User: How does this minibinder sit on its target, a DUF7793 domain-containing protein from Imperialibacter?

Target: MIENQYIKIWVEDNIMFGYYKVDEVSLEVANHMITTRVEACGEKTYPFLGDVSSVKTITKDARSAFAEGEGIKNMNACALVVGSPVNRLLGNFFLSVSKPTIPTRLFTSQEDALSWLSTFKKEKVD

Starting binder: LNLSPEQMKKLEKALEKAGEKISKLEKQGGISEDEKDKIIKKALKKVPPEYREVLFNMFKKFFQ

This is the structural model for those sequences.
Amino acid sequence: MIENQYIKIWVEDNIMFGYYKVDEVSLEVANHMITTRVEACGEKTYPFLGDVSSVKTITKDARSAFAEGEGIKNMNACALVVGSPVNRLLGNFFLSVSKPTIPTRLFTSQEDALSWLSTFKKEKVD
Amino acid sequence: LNLSPEQMKKLEKALEKAGEKISKLEKQGGISEDEKDKIIKKALKKVPPEYREVLFNMFKKFFQ
């Protein structure tokens, strides 16, 4: 488990969890979050469950940073848990603009997110 | 905000189309903030007028 002022990261049942602790995500903040996640992965690749229920705003360059390159390094799927139907709309709009290159979906419950992510654990060569 | 499930679904579809349009235009040479605002406002016509300003401000704040 790694925790700093921006994000809490842990692994459970071969899924990496991230709880995003800030409500405003600039590029600088996003880079710290990405570095923390990649460092926690080491050389392994995980399905990722991100709880973004606390996030209210995210800048365009921060969205781009999460959607490609280091932002998706060591991540084969991404499930984002949002706190409300309005936040799901905001997130879906974000995905339609930024279009990540790995499977990405929004959920309003952690249970549904975990169920979806479990299909990517089966596709790994262990 | 007290949107019905049907209103939420219609809005979600309209926003998906708006986002794809913005994404395409950004790849083709960019898009002004005014043009993005127009596209978002068009999608928001799927909700009653009393919610449009609040939602528009939430989208602008979120994507700032």

Advisor: The binder has three helices, and mainly uses the first and third to cover a hydrophobic, helical patch of the target: P85, V86, L89, L90, F93, F94 and V97. Binder E12 adds a salt bridge to target R88. All structures and binding effects here are computed, not measured, and may be mistaken.

User: Binder E12 also touches target L89, S23 hydrogen-bonds to the backbone of target V97, and F63 rests on target R63, F93 and F94. Does E12T+S23L+F63Y sacrifice binding strength?

Advisor: Yes, predicted strength drops, and the mutant has no reliable pose. It gives up a charge and a hydrogen-bonding side chain while adding a hydroxyl near hydrophobic residues. Any of these could be responsible.

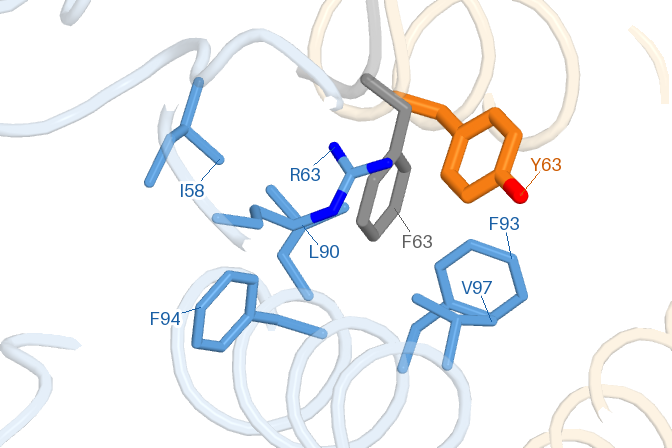
F63Y near target R63, F93 and F94, with the old side chain gray, the new one orange and target residues blue. Throughout, dashed lines are the polar contacts of just the one model drawn; only those that persist from model to model count as bonds in the text.

User: Binder L11 touches target L89. Is L11Y+S23V+F63Y a gain or a loss?

Advisor: Seemingly a large predicted loss, again with no trustworthy pose. Both mutants so far remove the S23 hydroxyl and introduce Y63, so I can't separate those effects.

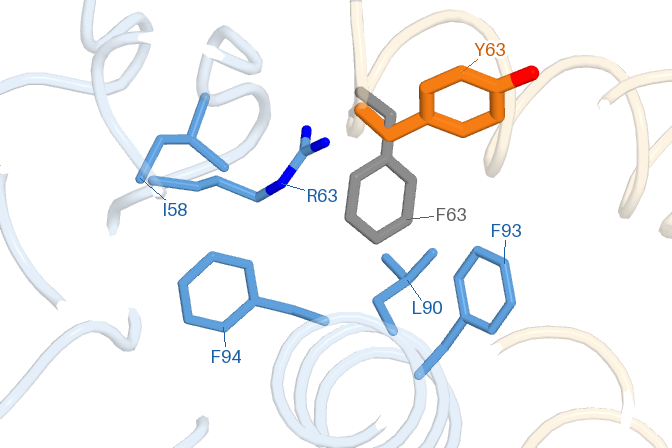
F63Y beside target L90, F93 and F94.

User: Binder E16 grazes target S96, E26 grazes target K60 and V97, and F62 lies against target K56, I58 and L90. Is E16D+S23R+E26Q+F62L likely to strengthen binding?

Advisor: Yes, by the prediction, and this becomes the parent sequence, the design that later mutants build on. L62 sits on target L90 and F94, R23 reaches target V97 and K99, and D16 and Q26 make only light contact. Binder M58 also gains target L90, and F63 gains target V97. The smaller leucine may let helix 3 settle onto the patch, though the four mutations share the credit.

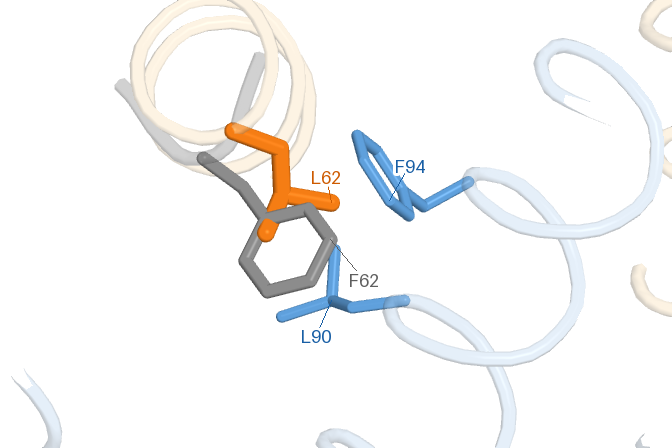
F62L with target L90 and F94.

User: Binder K38, in helix 2, has no lasting target contact. True or false: K38A binds less well than the parent sequence.

Advisor: False; it is predicted to bind about as well. Alanine makes no steady contact either, which probably explains it. The parent sequence stays.

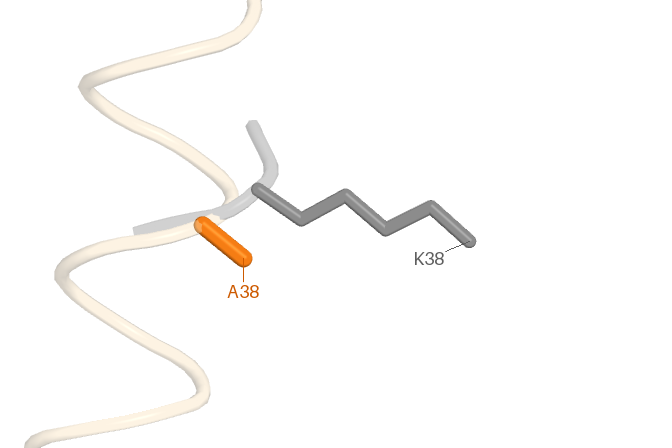
K38A, with no target residue close enough to draw.

User: Binder G19 just brushes target F93, S96 and V97. Does G19A cost any strength?

Advisor: No, computed strength is preserved. The new methyl meets target F93, so there appears to be room for it, but little reward. G19 stays.

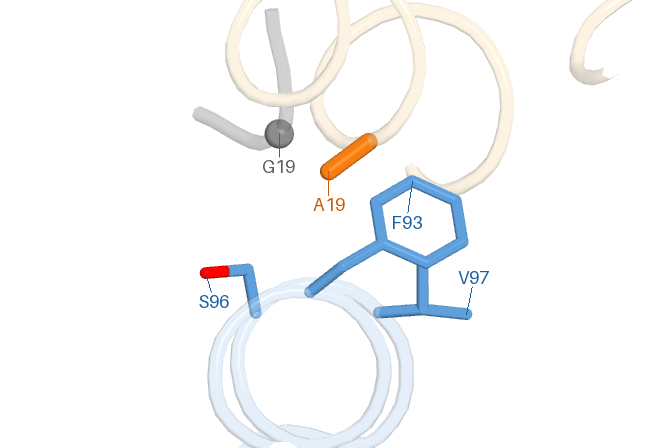
G19A near target F93, S96 and V97.

User: Binder R23 lies along target V97 and K99. In your view, is R23Q a gain or a loss?

Advisor: A loss, in the model. Glutamine hydrogen-bonds to the backbone of target S96 and still touches target K99, but leaves V97. Arginine's longer chain may cover this edge better, and an added hydrogen bond need not make up for that.

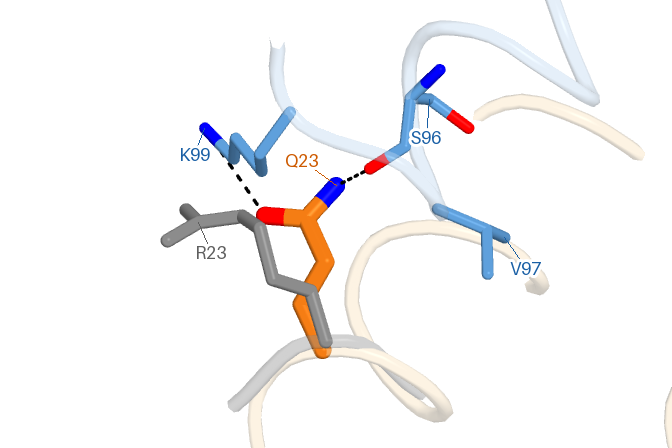
R23Q among target S96, V97 and K99.

User: Binder F59 contacts target L90 and F93. Is F59L likely to strengthen binding?

Advisor: Yes, predicted binding improves, and the parent sequence takes L59. Leucine keeps both partners, while binder M58 loses target V86. The contacts don't explain the gain, though a smaller hydrophobic side chain may fit more comfortably.

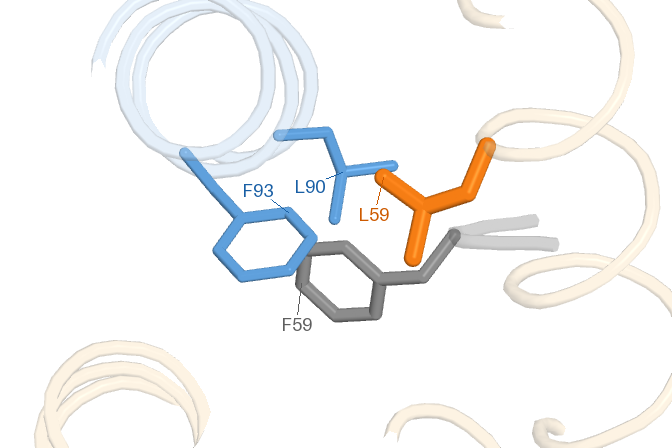
F59L against target L90 and F93.

User: Binder M8 covers target P85, V86 and L89. True or false: M8L weakens binding.

Advisor: False; it is expected to bind better, so L8 is carried forward. It covers the same three residues, and binder I22 picks up target F93. Leucine is less flexible than methionine and may provide similar packing with less freedom to lose.

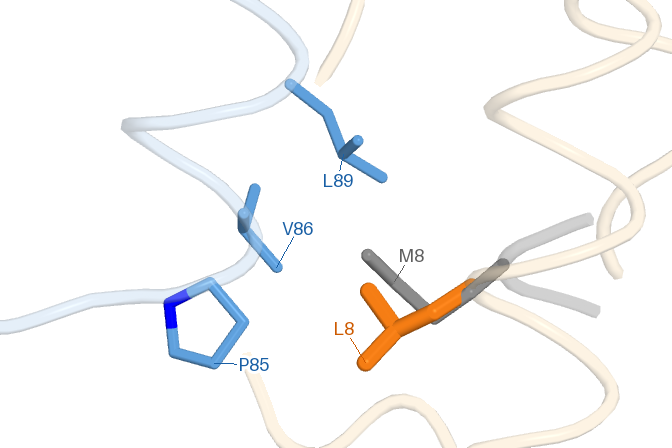
M8L with target P85, V86 and L89.

User: Binder L15 leans on target F93. Does L15T sacrifice strength?

Advisor: Yes, the prediction is weaker. Threonine touches target L89 and F93, but binder L8, I22 and L55 lose target L89, F93 and L90, respectively. A short, polar residue that is less suited to helices may unsettle the packing around it.

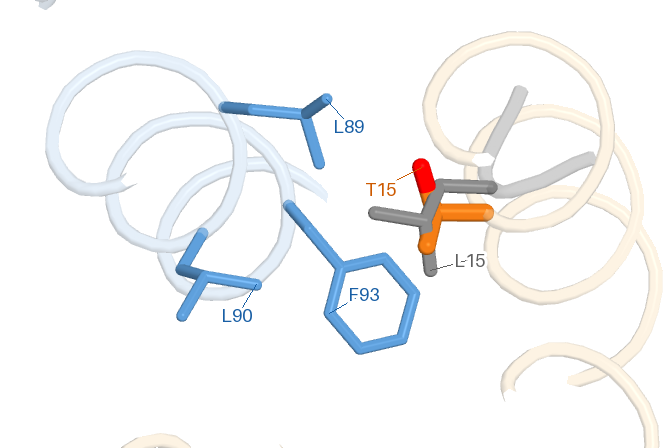
L15T near target L89, L90 and F93.

User: Binder L3 skims target V86, L8 and L59 sit as you described, and F63 meets target F93, F94 and V97. Would you call L3F+L8Y+L59F+F63M a gain or a loss?

Advisor: A heavy predicted loss. F3 makes no steady contact, Y8 loses target V86 and M63 loses target F94. Binder R23 and Q26 also lose hydrogen bonds they had formed to target S96 and V97. L59F reverses an earlier gain, so it probably contributes.

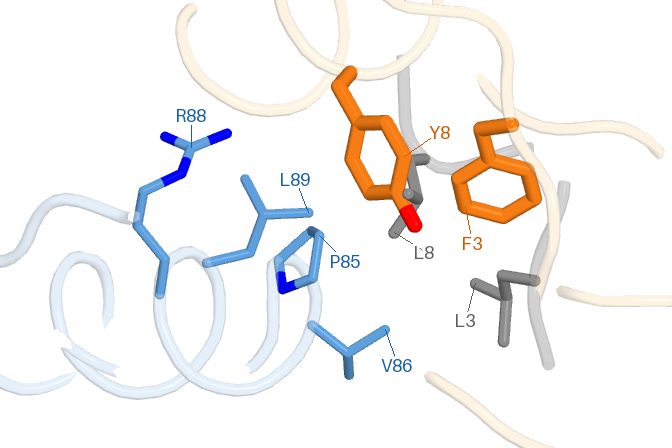
L8Y+L3F near target P85, V86, R88 and L89.

User: Binder M58 touches target L90, while L25 and K38 have no steady partner. Is L25K+K38E+M58Q likely to help?

Advisor: No, it is predicted to be neutral, and is not kept. Q58 still touches target L90, and the other two stay clear of the target. Position 58 may be exposed enough to tolerate a polar tip.

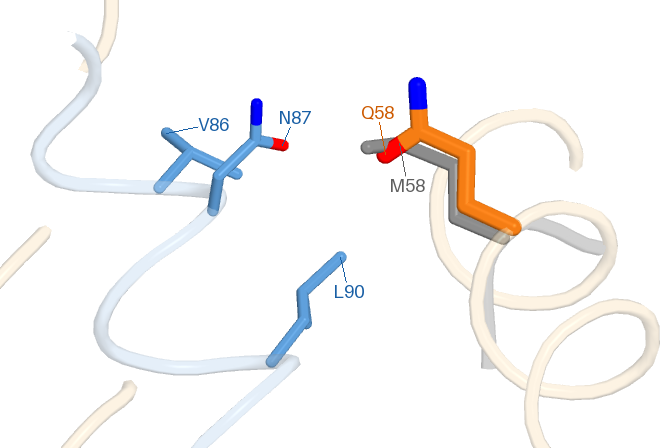
M58Q beside target V86, N87 and L90.

User: Binder L8 covers target P85, V86 and L89, L11 now only grazes target L89, and L55 touches target L90. True or false: L8P+L11N+L55I binds less well than the parent sequence.

Advisor: True, far less well in the prediction, with no dependable pose. Proline could disrupt helix 1, and asparagine puts a polar group near the hydrophobic patch, but neither is tested alone.

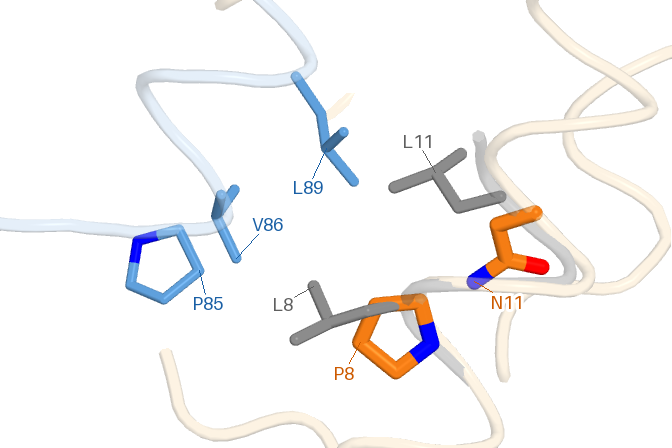
L8P+L11N near target P85, V86 and L89.

User: Binder Q7, L25 and K45 all lack steady target contacts. Does Q7D+L25K+K45L sacrifice strength?

Advisor: No, predicted strength improves, and all three join the parent sequence. None makes steady contact with the target, although binder Q64 gains a backbone hydrogen bond to target K60. The effect may be indirect, through the binder's fold or charge, and the contacts don't settle it.

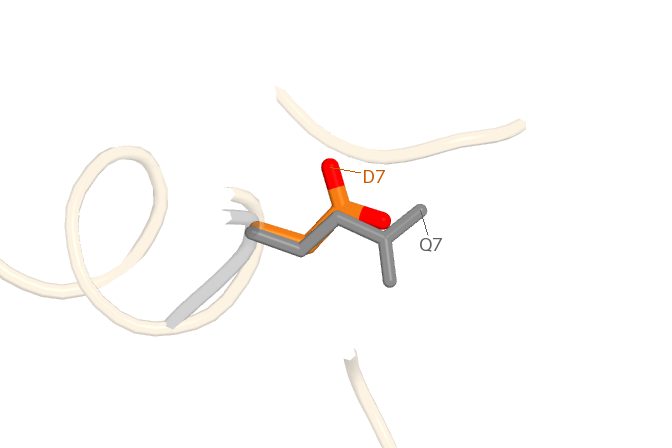
Q7D, with no target residue near enough to show.

User: Binder L11 touches target L89, L15 spans target L89 and F93, and F63 meets target F93, F94 and V97. Is L11G+L15F+F63T a gain or a loss?

Advisor: Seemingly a large loss in computed binding. F15 keeps both partners, but G11 hardly reaches target L89 and T63 retains only target F93. A new hydrogen bond from binder E12 to target N92 appears not to offset the thinner hydrophobic cover.

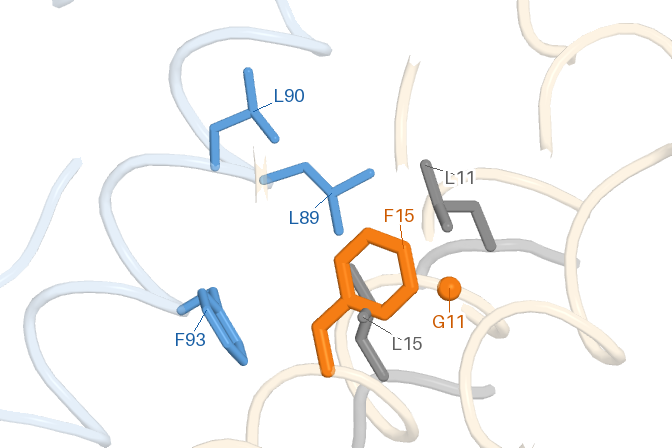
L15F+L11G with target L89, L90 and F93.

User: Binder L8, L15, L59 and F63 together cover the patch from target P85 to V97. Is L8E+L15A+L59Y+F63I likely to strengthen binding?

Advisor: No, it is predicted to weaken it greatly, and the pose is uncertain. Adding a charge and a hydroxyl to a hydrophobic face while shrinking two other side chains offers several possible causes.

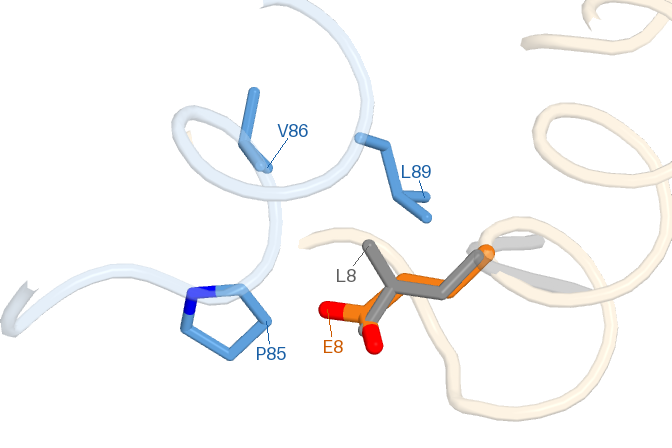
L8E near target P85, V86 and L89.

User: Binder L1 touches target V86. L62 rests on target L90 and F94, its backbone hydrogen-bonded to target R63, and neighboring F63 covers target F93, F94 and V97. True or false: L1Y+L62Q+F63Y binds less well.

Advisor: True; modelled binding is far poorer, with no convincing pose. Polar groups at 62 and 63 may be costly to bury around target F94, though Y1 could also matter.

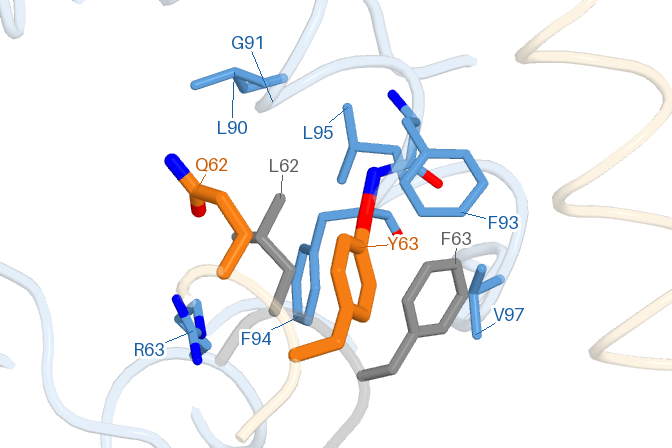
F63Y+L62Q among target R63, L90, F93 and F94.

User: Binder I22 contacts target F93 and V97, and L8, G19 and L62 sit as before. Does L8E+G19A+I22L+L62T sacrifice strength?

Advisor: Yes, a great deal of predicted strength. E8 keeps only target L89, and T62 only target F94. L22 retains both partners, and A19 touches target F93 and S96. Since G19A alone was neutral earlier, I suspect the polar replacements at 8 and 62.

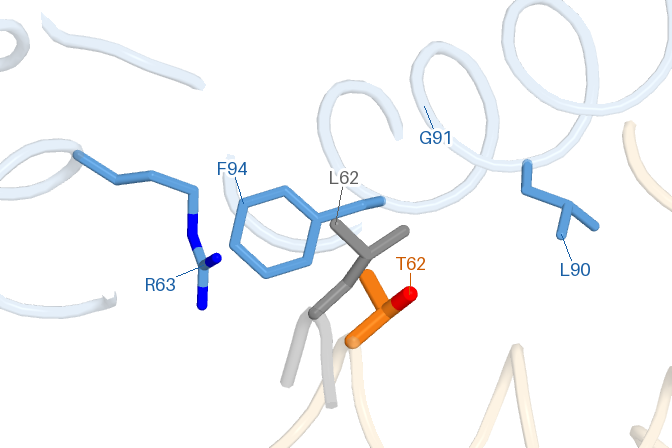
L62T near target R63, L90 and F94.

User: Binder L1 touches target V86, L59 and F63 share target F93, and the backbone of Q64 bonds to target K60. Is L1Y+L59V+F63I+Q64E a gain or a loss?

Advisor: A large predicted loss, with no pose I can rely on. Valine and isoleucine are hydrophobic, but they are smaller than what they replace and branch near the backbone, so they may fill this space poorly. The terminal mutations could contribute too.

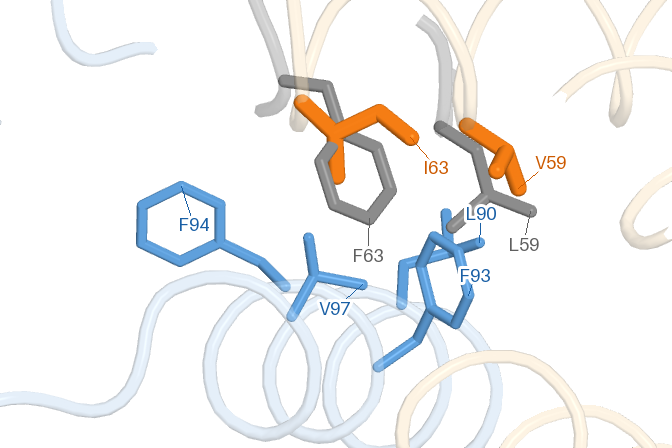
F63I+L59V with target L90, F93, F94 and V97.

User: With binder L1 and L8 on target V86, and L15 and L59 on target F93, is L1Y+L8I+L15P+L59M likely to strengthen binding?

Advisor: No, binding is expected to be much weaker, and the pose is unresolved. Proline in the middle of helix 1 is my main suspect, since it cannot donate the backbone hydrogen bond a helix needs, but it isn't tested alone.

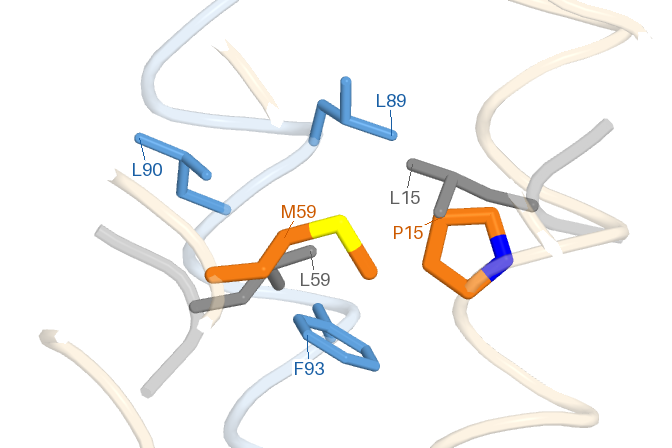
L15P+L59M beside target L89, L90 and F93.

User: Which design is best overall, and what does this target want?

Advisor: The best carries Q7D+M8L+E16D+S23R+L25K+E26Q+K45L+F59L+F62L. It is predicted to bind far better than the start, with a confidently modelled interface.

Final binder: LNLSPEDLKKLEKALDKAGEKIRKKQKQGGISEDEKDKIIKKALLKVPPEYREVLFNMLKKLFQ

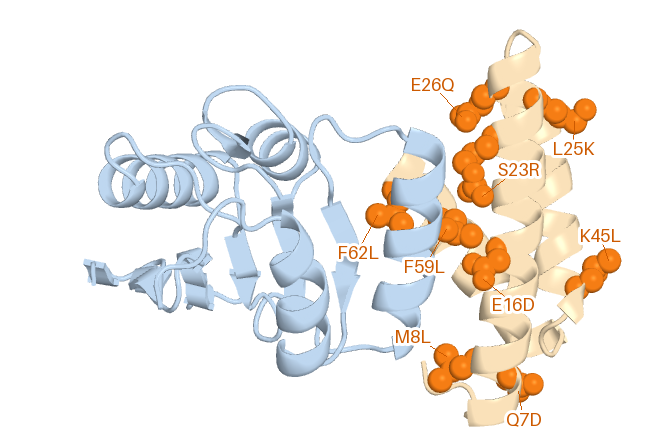
The final complex, with the target pale blue, the binder pale orange and side chains that differ from the start as orange spheres.

The predictions favor a continuous hydrophobic face built largely from leucine. On the binder, L8 covers target P85, V86 and L89, L15 bridges target L89 and F93, and L59 spans target L90 and F93. Single mutations support leucine at each of these positions. With less direct evidence, they favor binder L11 on target L89, I22 on target F93 and V97, L62 on target L90 and F94, and aromatic F63 across target F93, F94 and V97. Every mutant that changes 63 fares worse, though always alongside other mutations.

Polar side chains fit at the rim, where binder E12 pairs with target R88, R23 hydrogen-bonds to target S96, and Q26 to the backbone of target V97. Arginine is preferred to glutamine at 23, while binder positions 19, 38 and 58 tolerate the changes tried. The predictions argue against polar or charged residues within the hydrophobic face, aromatic bulk at 59, shrinking the central side chains below leucine, and proline in helix 1.